# Fitting a nanobody to a HIRAN domain protein

A protein surface that mixes greasy side chains, charges and exposed backbone poses a chemical problem: a binder must cover the nonpolar parts while compensating the polar groups for the water they lose. Here that surface belonged to a HIRAN domain-containing protein from Bacillota.

The target sequence, possibly a single domain, was: MEEKRYFAIVCLNSYFGAKILKPGMNLVLKKEPENEFDAEAIGVYLEPVGKVGYVANSIHTVPRGCCSAGRLYDHFNEQAYGVVRFVLENTAIAEFWEEKPPKSYGQEQELLIIVKSNI

The starting nanobody was: EVQLVESGGGLVQPGGSLRLSCAASGFSLSIGFNIGWVRRAPGKGEELVARIIPAYDATYYADSVKGRFTISADISKNTAYLQMNSLRVEDTAVYYCARFWYSVETNEDTEIWGQGTLVTVSS

Structure prediction before any mutation:
């Protein structure tokens, strides 16, 4: 049984905001090594929209119980995945997947525990 | 056949209003497609003016049009709209309706474009 990893999605308001995300949605994570502000930047993508935000990578933005982008960076090469679990006013929490998750996987699960601890 | 047909362009004075329509056929706006308006003015590149994802009630606006333009969709008519208020001379352009789809399988966007409708803002 593998331990699940979680991450926070930030900068949502620079794209479409948190309203576009729903629990159970599948996300794609892509590295941005050319990012001027963060060499460990990981962009978050949603079909069919495109980029919707970034994986949090600051001690001020990474919630307790979540991995930073830096913690996830070495777990994948070019592309990894996420499943949205909780959507908050200005951020969202997603489960990290190294491989493509099943379609609609997360819609049947209740995962409030991490959010209760830190958000 | 997938098609987008724009209408509603024309000549208007500064401060005036126009409503552009984008009638979609060959697909349903109720599916999570991105519909956007892109404009091209003489001597300028393309500018994404506004986007809507009707299935998620999500919108985006370029800073140049925020507060003046409103994008919307009527799923029952399979039509997207761009309401343009407080028009300025610099809004003069050919406005194109476009459908965008980001595919996780190919990591690429695909695009379907209409033929464009001219908006001229002049006194």
């Amino acid at each position: 049984m593998e331990e699940k990893r979680y991450f926070a999605i930030v900068c949502l308001n620079s794209y479409f905001g948190a309203k576009i995300l729903k629990p159970g949605m599948n996300l794609v994570l892509k590295k941005e090594p050319e990012n001027e502000f963060d060499a460990e930047a990981i962009g978050v993508y949603l079909e069919p929209v495109g980029k919707v935000g970034y994986v949090a990578n600051s001690i001020h933005t990474v919630p307790r119980g979540c991995c930073s982008a830096g913690r996830l960076y070495d777990h994948f090469n070019e592309q990894a995945y996420g499943v949205v679990r909780f959507v908050l006013e200005n951020t969202a929490i997603a489960e990290f997947w190294e491989e493509k998750p099943p379609k609609s996987y997360g819609q049947e699960q209740e995962l409030l525990i991490i959010v209760k601890s830190n958000i | 056949e997938v098609q987008l047909v724009e209408s509603g362009g024309g000549l208007v004075q500064p401060g005036g209003s126009l409503r552009l329509s984008c009638a979609a056929s060959g697909f349903s706006l109720s599916i999570g497609f991105n519909i956007g308006w892109v404009r091209r003015a003489p001597g300028k590149g393309e500018e994404l003016v506004a986007r809507i994802i009707p299935a998620y009630d999500a919108t985006y606006y370029a800073d140049s049009v925020k507060g003046r333009f409103t994008i919307s969709a009527d799923i029952s008519k399979n039509t997207a709209y761009l309401q343009m208020n407080s028009l300025r001379v610099e809004d003069t352009a050919v406005y194109y309706c476009a459908r965008f789809w980001y595919s996780v399988e190919t990591n690429e966007d695909t695009e379907i474009w209409g033929q464009g409708t001219l908006v001229t803002v002049s006194s």

All structures were predictions, and every change in binding was computed from them rather than measured. Numbering ran sequentially along each chain, without an antibody scheme. Each variant made swaps in the current lead, the best binder so far.

## Variant 1

In terms of predicted binding, Asn34 to Leu with Ser103 to Tyr was a step backward from the start. Neither design could be placed reliably on the target, so contacts offered no explanation.

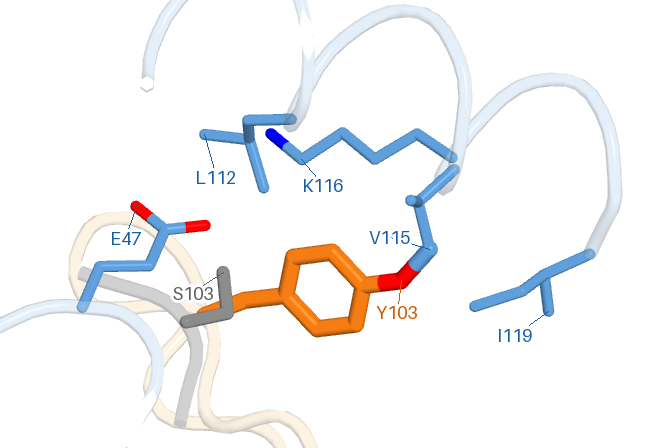
Ser103 to Tyr near target Glu47, Leu112 and Lys116, with the old binder overlaid on the new pose (old side chain gray, new orange, target blue). In every panel, a dashed line is a polar contact in that particular model; the text goes by what most predictions agree on, which may be fewer bonds.

## Variant 2

The binder carrying Ile53 to Val and Val104 to Ala was predicted to outperform the start, and became the current lead. A credible pose emerged. In CDR2, Val53 nestled against target Phe16, Ile20 and Val49, while in CDR3, Ala104 met target Glu47 through a backbone hydrogen bond. Smaller side chains may have allowed a closer approach, though neither swap was tested alone.

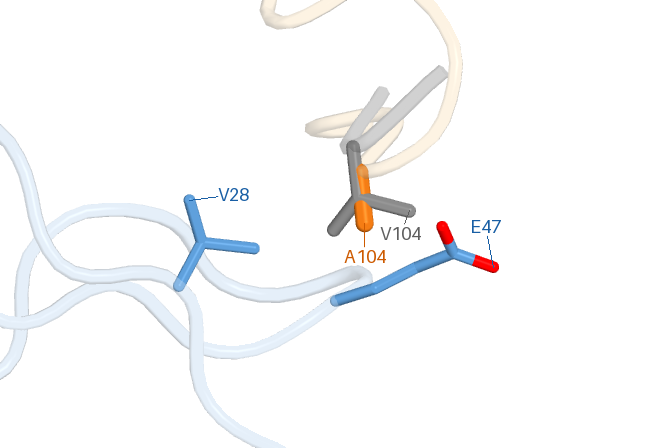
Val104 to Ala beside target Val28 and Glu47.

## Variant 3

Tyr102 to His with Asn107 to Glu, compared with the current lead, produced far looser modelled binding. Tyr102 had lain along target Tyr45 through Pro48 and Gly50, and Asn107 had hydrogen-bonded to target Lys30. The pose now became uncertain. Perhaps the smaller, more polar histidine covered that stretch poorly.

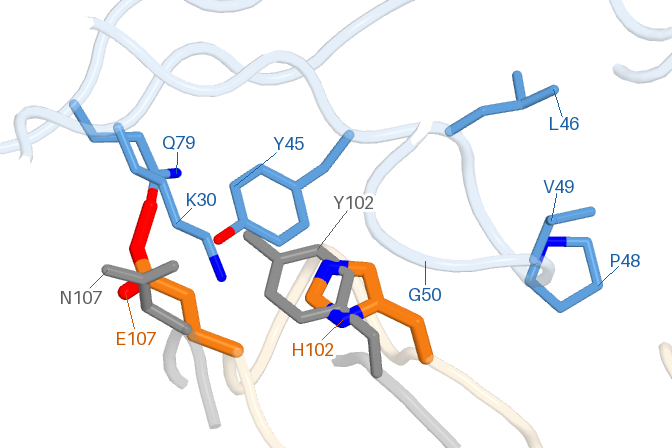
Tyr102 to His and Asn107 to Glu near target Lys30, Tyr45 and Pro48.

## Variant 4

The variant with Phe33 to Ile, Asn34 to Phe and Ser103 to Asp was a far weaker predicted binder, with no dependable pose. Asn34 had hydrogen-bonded to the backbone of target Val49, which a phenyl ring cannot do. Ser103 had grazed target Glu47, which might repel an aspartate.

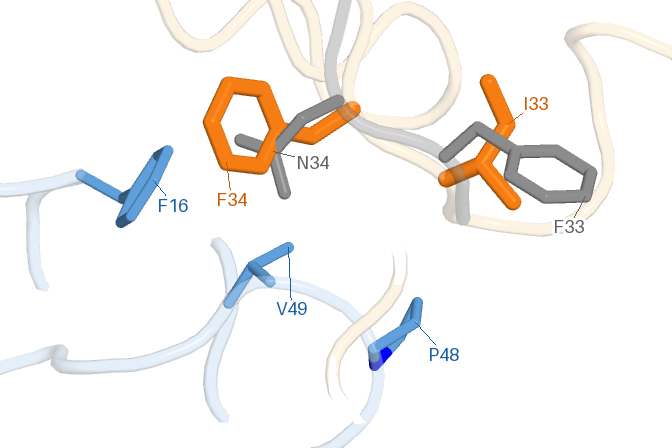
Asn34 to Phe and Phe33 to Ile near target Phe16, Pro48 and Val49.

## Variant 5

Here Arg51 to Val, Tyr56 to Glu and Tyr102 to Leu sharply lowered computed binding. The original side chains had covered target Phe16, Ile20 and the stretch around Pro48, respectively. Shrinking all three plausibly removed too much contact surface to define a pose.

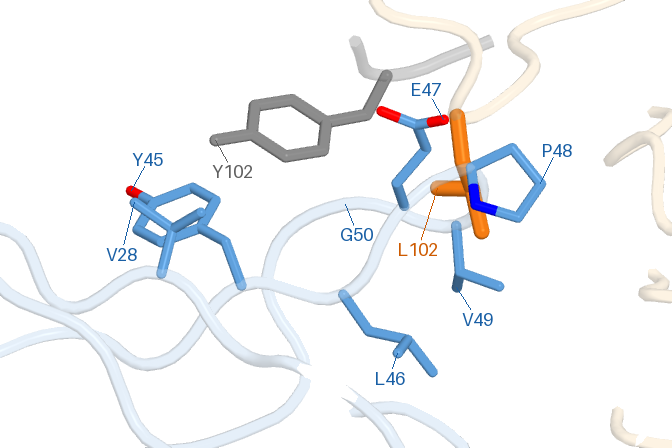
Tyr102 to Leu, overlaid on the earlier pose, near target Val28, Tyr45 and Pro48.

## Variant 6

With Ala58 to Ser and Thr59 to Arg, the binder likely ranked below the current lead in predicted binding. Ser58 added a hydrogen bond to the backbone of target Phe16. However, Arg59 found no stable partner, and binder Glu105 lost its salt bridge to target Lys100. The new bond apparently did not cover the costs.

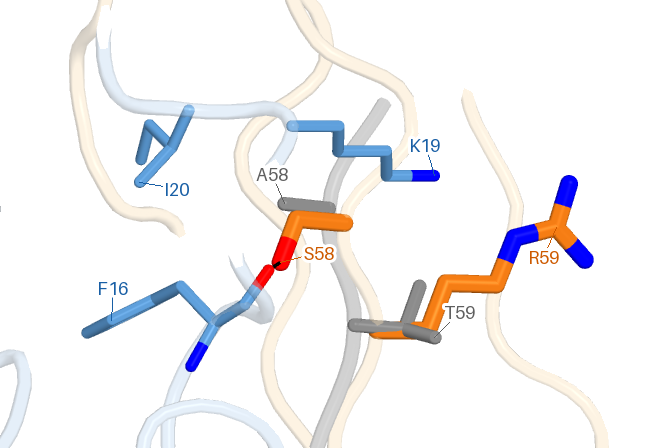
Ala58 to Ser and Thr59 to Arg near target Phe16, Lys19 and Ile20.

## Variant 7

For predicted binding, Arg51 to Tyr with Ser103 to Asn was a large step backward. Arg51 had rested against target Phe16, and the variant had no reliable placement. A rigid ring may fit poorly where a flexible arginine lay, although Asn103 could also have been responsible.

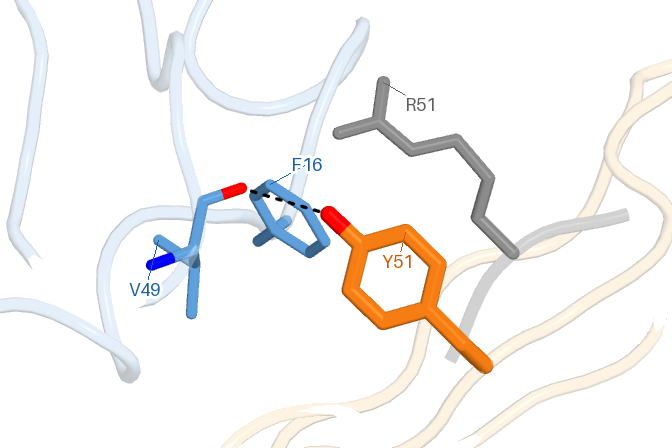
Arg51 to Tyr beside target Phe16 and Val49.

## Variant 8

The binder carrying Ser30 to Gly roughly matched the current lead in modelled binding. Neither residue made lasting contact with the target, and the swap was set aside.

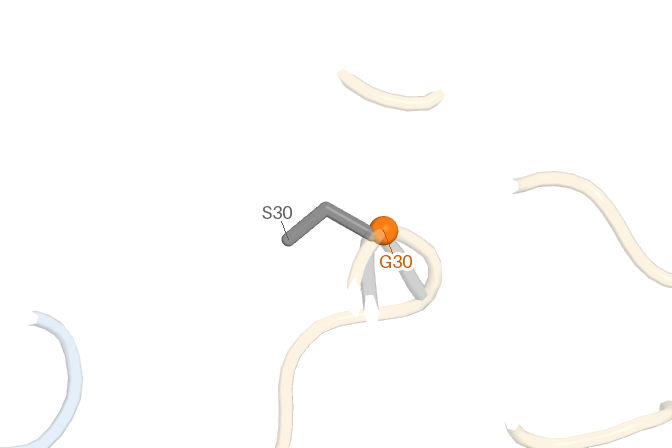
Ser30 to Gly, with the old binder overlaid on the new pose and no target residue nearby.

## Variant 9

Trp101 to Asn with Tyr102 to Ile produced much looser predicted binding than the current lead. Both rings had leaned on target Pro48, and without them the pose was unresolved. Aromatic faces pair well with proline rings, which may explain the loss.

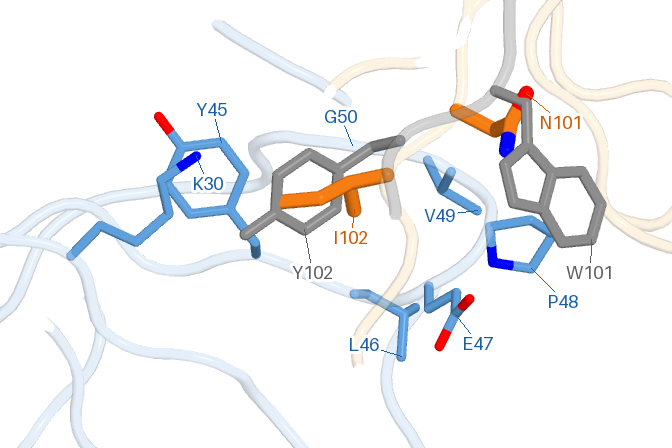
Tyr102 to Ile and Trp101 to Asn near target Tyr45, Glu47 and Pro48.

## Variant 10

The variant with Ile31 to Ser and Phe33 to Gly was a stronger predicted binder, and both swaps were kept. The bulky CDR1 originals had made no consistent contact, whereas their replacements brushed target Pro48. Binder Ala58 also reached target Lys19. Removing bulk may have let the loops settle differently.

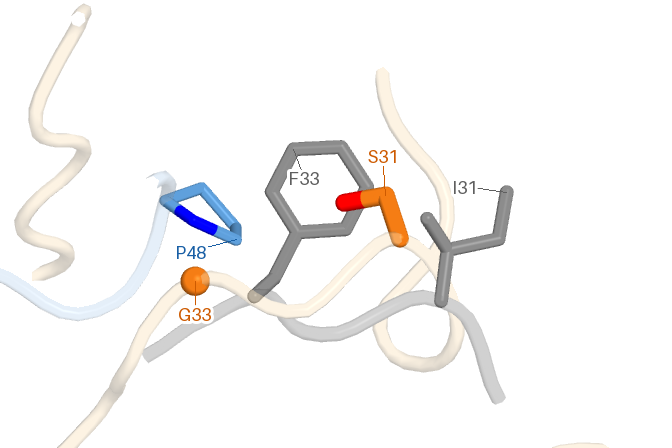
Ile31 to Ser and Phe33 to Gly beside target Pro48.

## Variant 11

Here Asn107 to Pro with Asp109 to Leu lowered computed binding. Asn107 had hydrogen-bonded to target Lys30 and Gln79, and Asp109 had skimmed target Gly50. Neither replacement engaged the target, and binder Tyr102 lost target Leu46. A new salt bridge from binder Asp57 to target Lys19 seemingly fell short of compensating.

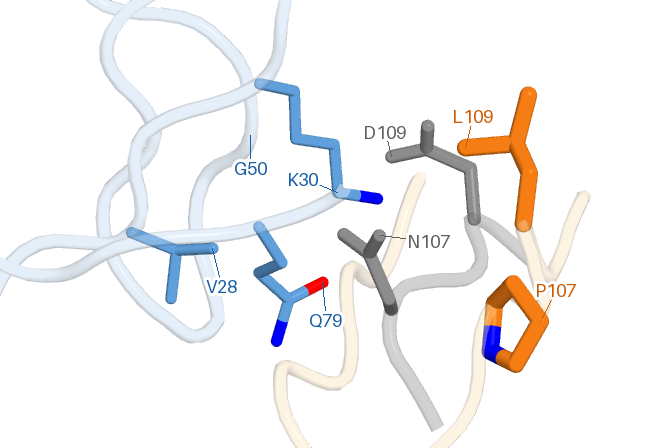
Asn107 to Pro and Asp109 to Leu near target Lys30, Gly50 and Gln79.

## Variant 12

With Ser30 to Gly, Ala55 to Leu and Tyr102 to Trp, the binder ranked above the current lead in expected binding, and replaced it. Trp102 kept the tyrosine's contacts, including a backbone-to-backbone hydrogen bond with target Pro48. Gly30 and Leu55 had no regular target partners.

Elsewhere, binder Val53 gained target Ile20 and binder Asp57 paired with target Lys19, while binder Asn107 lost its hydrogen bonds. The broader ring may have covered the same surface better, but the credit belonged to the swaps together.

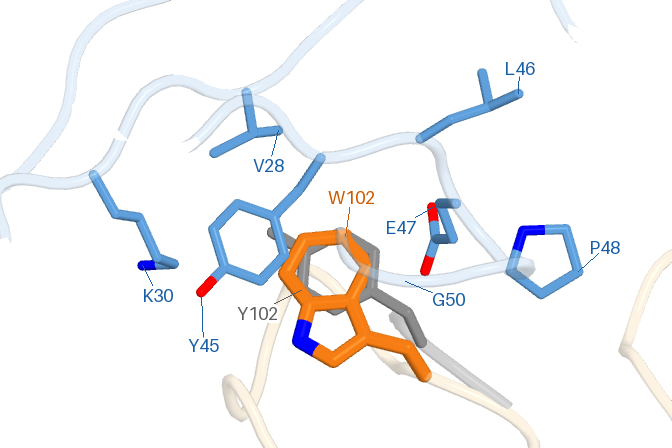
Tyr102 to Trp near target Val28, Tyr45 and Pro48.

## Variant 13

In predicted binding, Ala58 to Glu with Trp101 to Leu was a major setback. Leu101 still touched target Pro48, and Glu58 lay against target Lys19 and Ile20. Yet binder Asp57 lost both its salt bridge and its hydrogen bond to that lysine. A second, longer acid may have disturbed its neighbor's pairing.

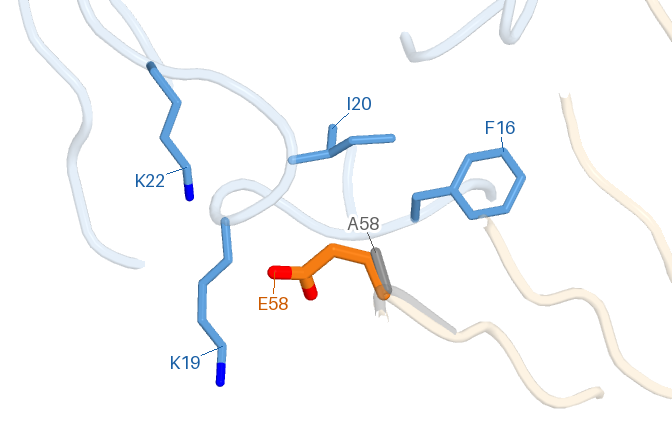
Ala58 to Glu near target Phe16, Lys19 and Ile20, with the old binder overlaid on the new pose.

## Variant 14

The binder carrying Asn34 to Ser outperformed the current lead in modelled binding, and this lone swap was carried forward. Asn34 had touched target Phe16 and hydrogen-bonded to the backbone of target Val49. Ser34 did neither, but binder Arg51 now bonded to that backbone, and binder Tyr60 shifted from target Ser14 to Phe16. The shorter side chain probably made room for its neighbors.

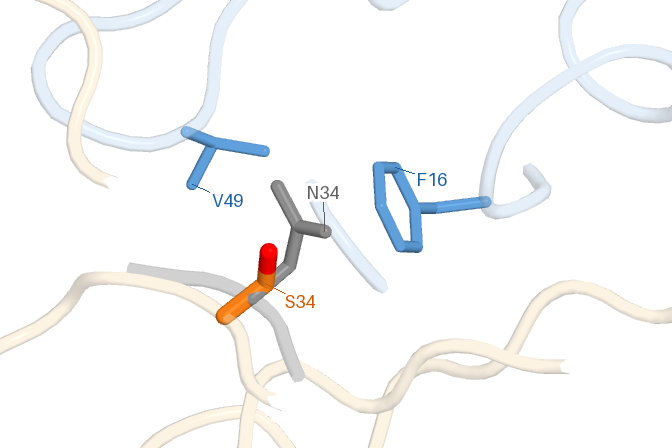
Asn34 to Ser beside target Phe16 and Val49.

## Variant 15

Tyr56 to Phe with Ala104 to Tyr, set against the current lead, produced far looser computed binding. Tyr104 reached additional target residues, including Val28 and Tyr81. Meanwhile, Phe56 exchanged target Met25 for Lys22, and binder Asp57 lost its salt bridge. Extra bulk in CDR3 may have unsettled CDR2, or the missing hydroxyl may have mattered.

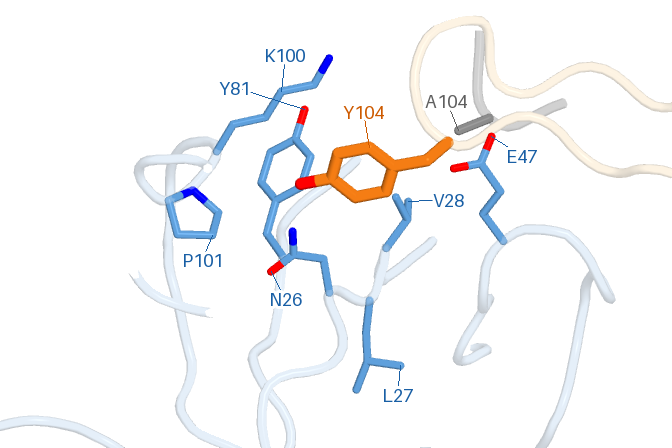
Ala104 to Tyr near target Val28, Glu47, Tyr81 and Lys100.

## Variant 16

The variant with Trp101 to Glu and Trp102 to Tyr was a weaker predicted binder. Position 102 kept its partners, but Glu101 only grazed target Pro48, and binder Ala58 lost target Ile20. Uncovering the proline was a plausible cost, even though binder Asn107 regained its hydrogen bonds.

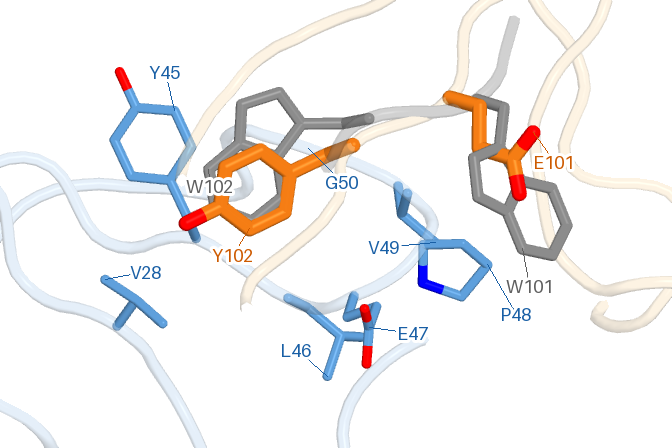
Trp102 to Tyr and Trp101 to Glu near target Tyr45, Glu47 and Pro48.

## Variant 17

Here Tyr56 to Asn, Asp57 to Asn and Ala58 to Arg greatly lowered predicted binding and left the pose in doubt. The originals had engaged target Phe16, Lys19, Ile20 and Met25. Removing a ring and an acid while adding positive charge probably suited neither the greasy patch nor its lysine.

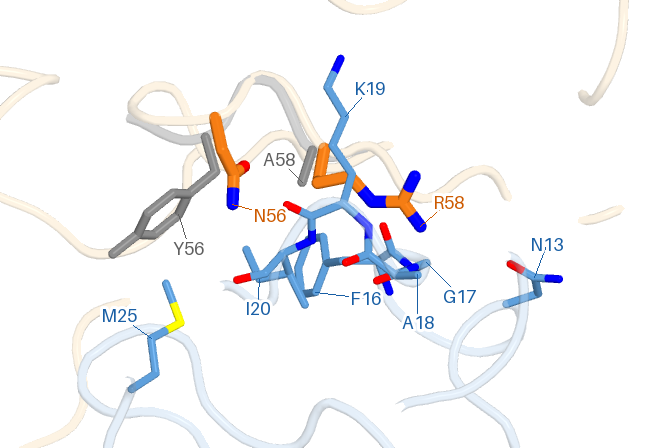
Tyr56 to Asn and Ala58 to Arg, overlaid on the earlier pose, near target Phe16, Lys19, Ile20 and Met25.

## Variant 18

With Val53 to Ile and Tyr56 to Leu, the binder likely fell below the current lead in modelled binding. Ile53 lost target Ile20, Leu56 lost target Met25, and binder Asp57 lost its salt bridge. Both replacements were hydrophobic, which suggested that shape mattered too.

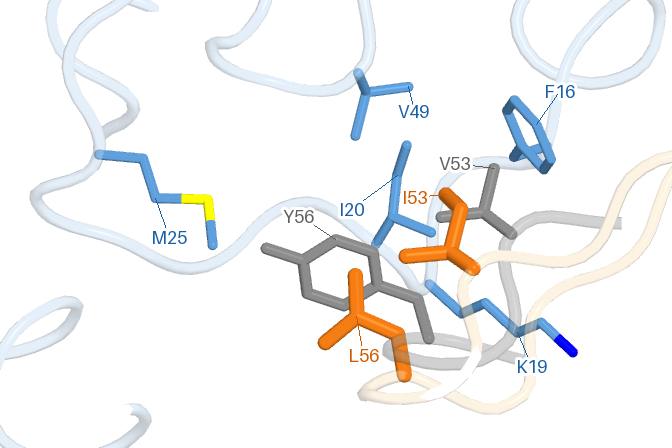
Val53 to Ile and Tyr56 to Leu near target Phe16, Ile20, Met25 and Val49.

## What the target wanted

The best design was variant 14, with a confidently modelled interface and far better predicted binding than the start. It had acquired Gly30, Ser31, Gly33, Ser34, Val53, Leu55, Trp102 and Ala104.

Its sequence was: EVQLVESGGGLVQPGGSLRLSCAASGFSLGSGGSIGWVRRAPGKGEELVARIVPLYDATYYADSVKGRFTISADISKNTAYLQMNSLRVEDTAVYYCARFWWSAETNEDTEIWGQGTLVTVSS

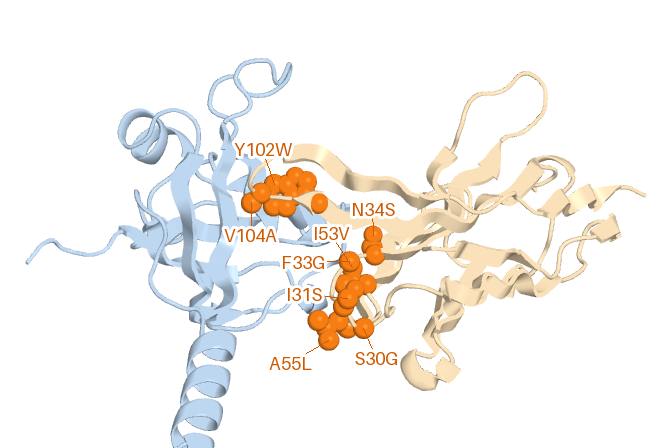
The final complex, with the target pale blue, the binder pale orange and side chains changed from the start as orange spheres.

The predictions favored an interface carried by two loops. In CDR3, they preferred aromatic rings at 101 and 102, tryptophans in the best design, over target Pro48 and the adjoining strand. Small Ala104 sat beside target Glu47, and Asn107 met target Lys30.

In CDR2, they favored compact Val53 and Ala58, long Arg51, and aromatic Tyr56 and Tyr60 around the target's patch of Phe16, Ile20, Met25 and Val49, with acidic Asp57 facing target Lys19. CDR1 did best with small residues at 31, 33 and 34.

The predictions disfavored variants that shrank the rings at 56, 101 or 102, put charge at 58, or added bulk at 34 or 104, although each of those lessons came from combined swaps. Added contacts were no guarantee of better predicted binding, particularly when established ones were lost.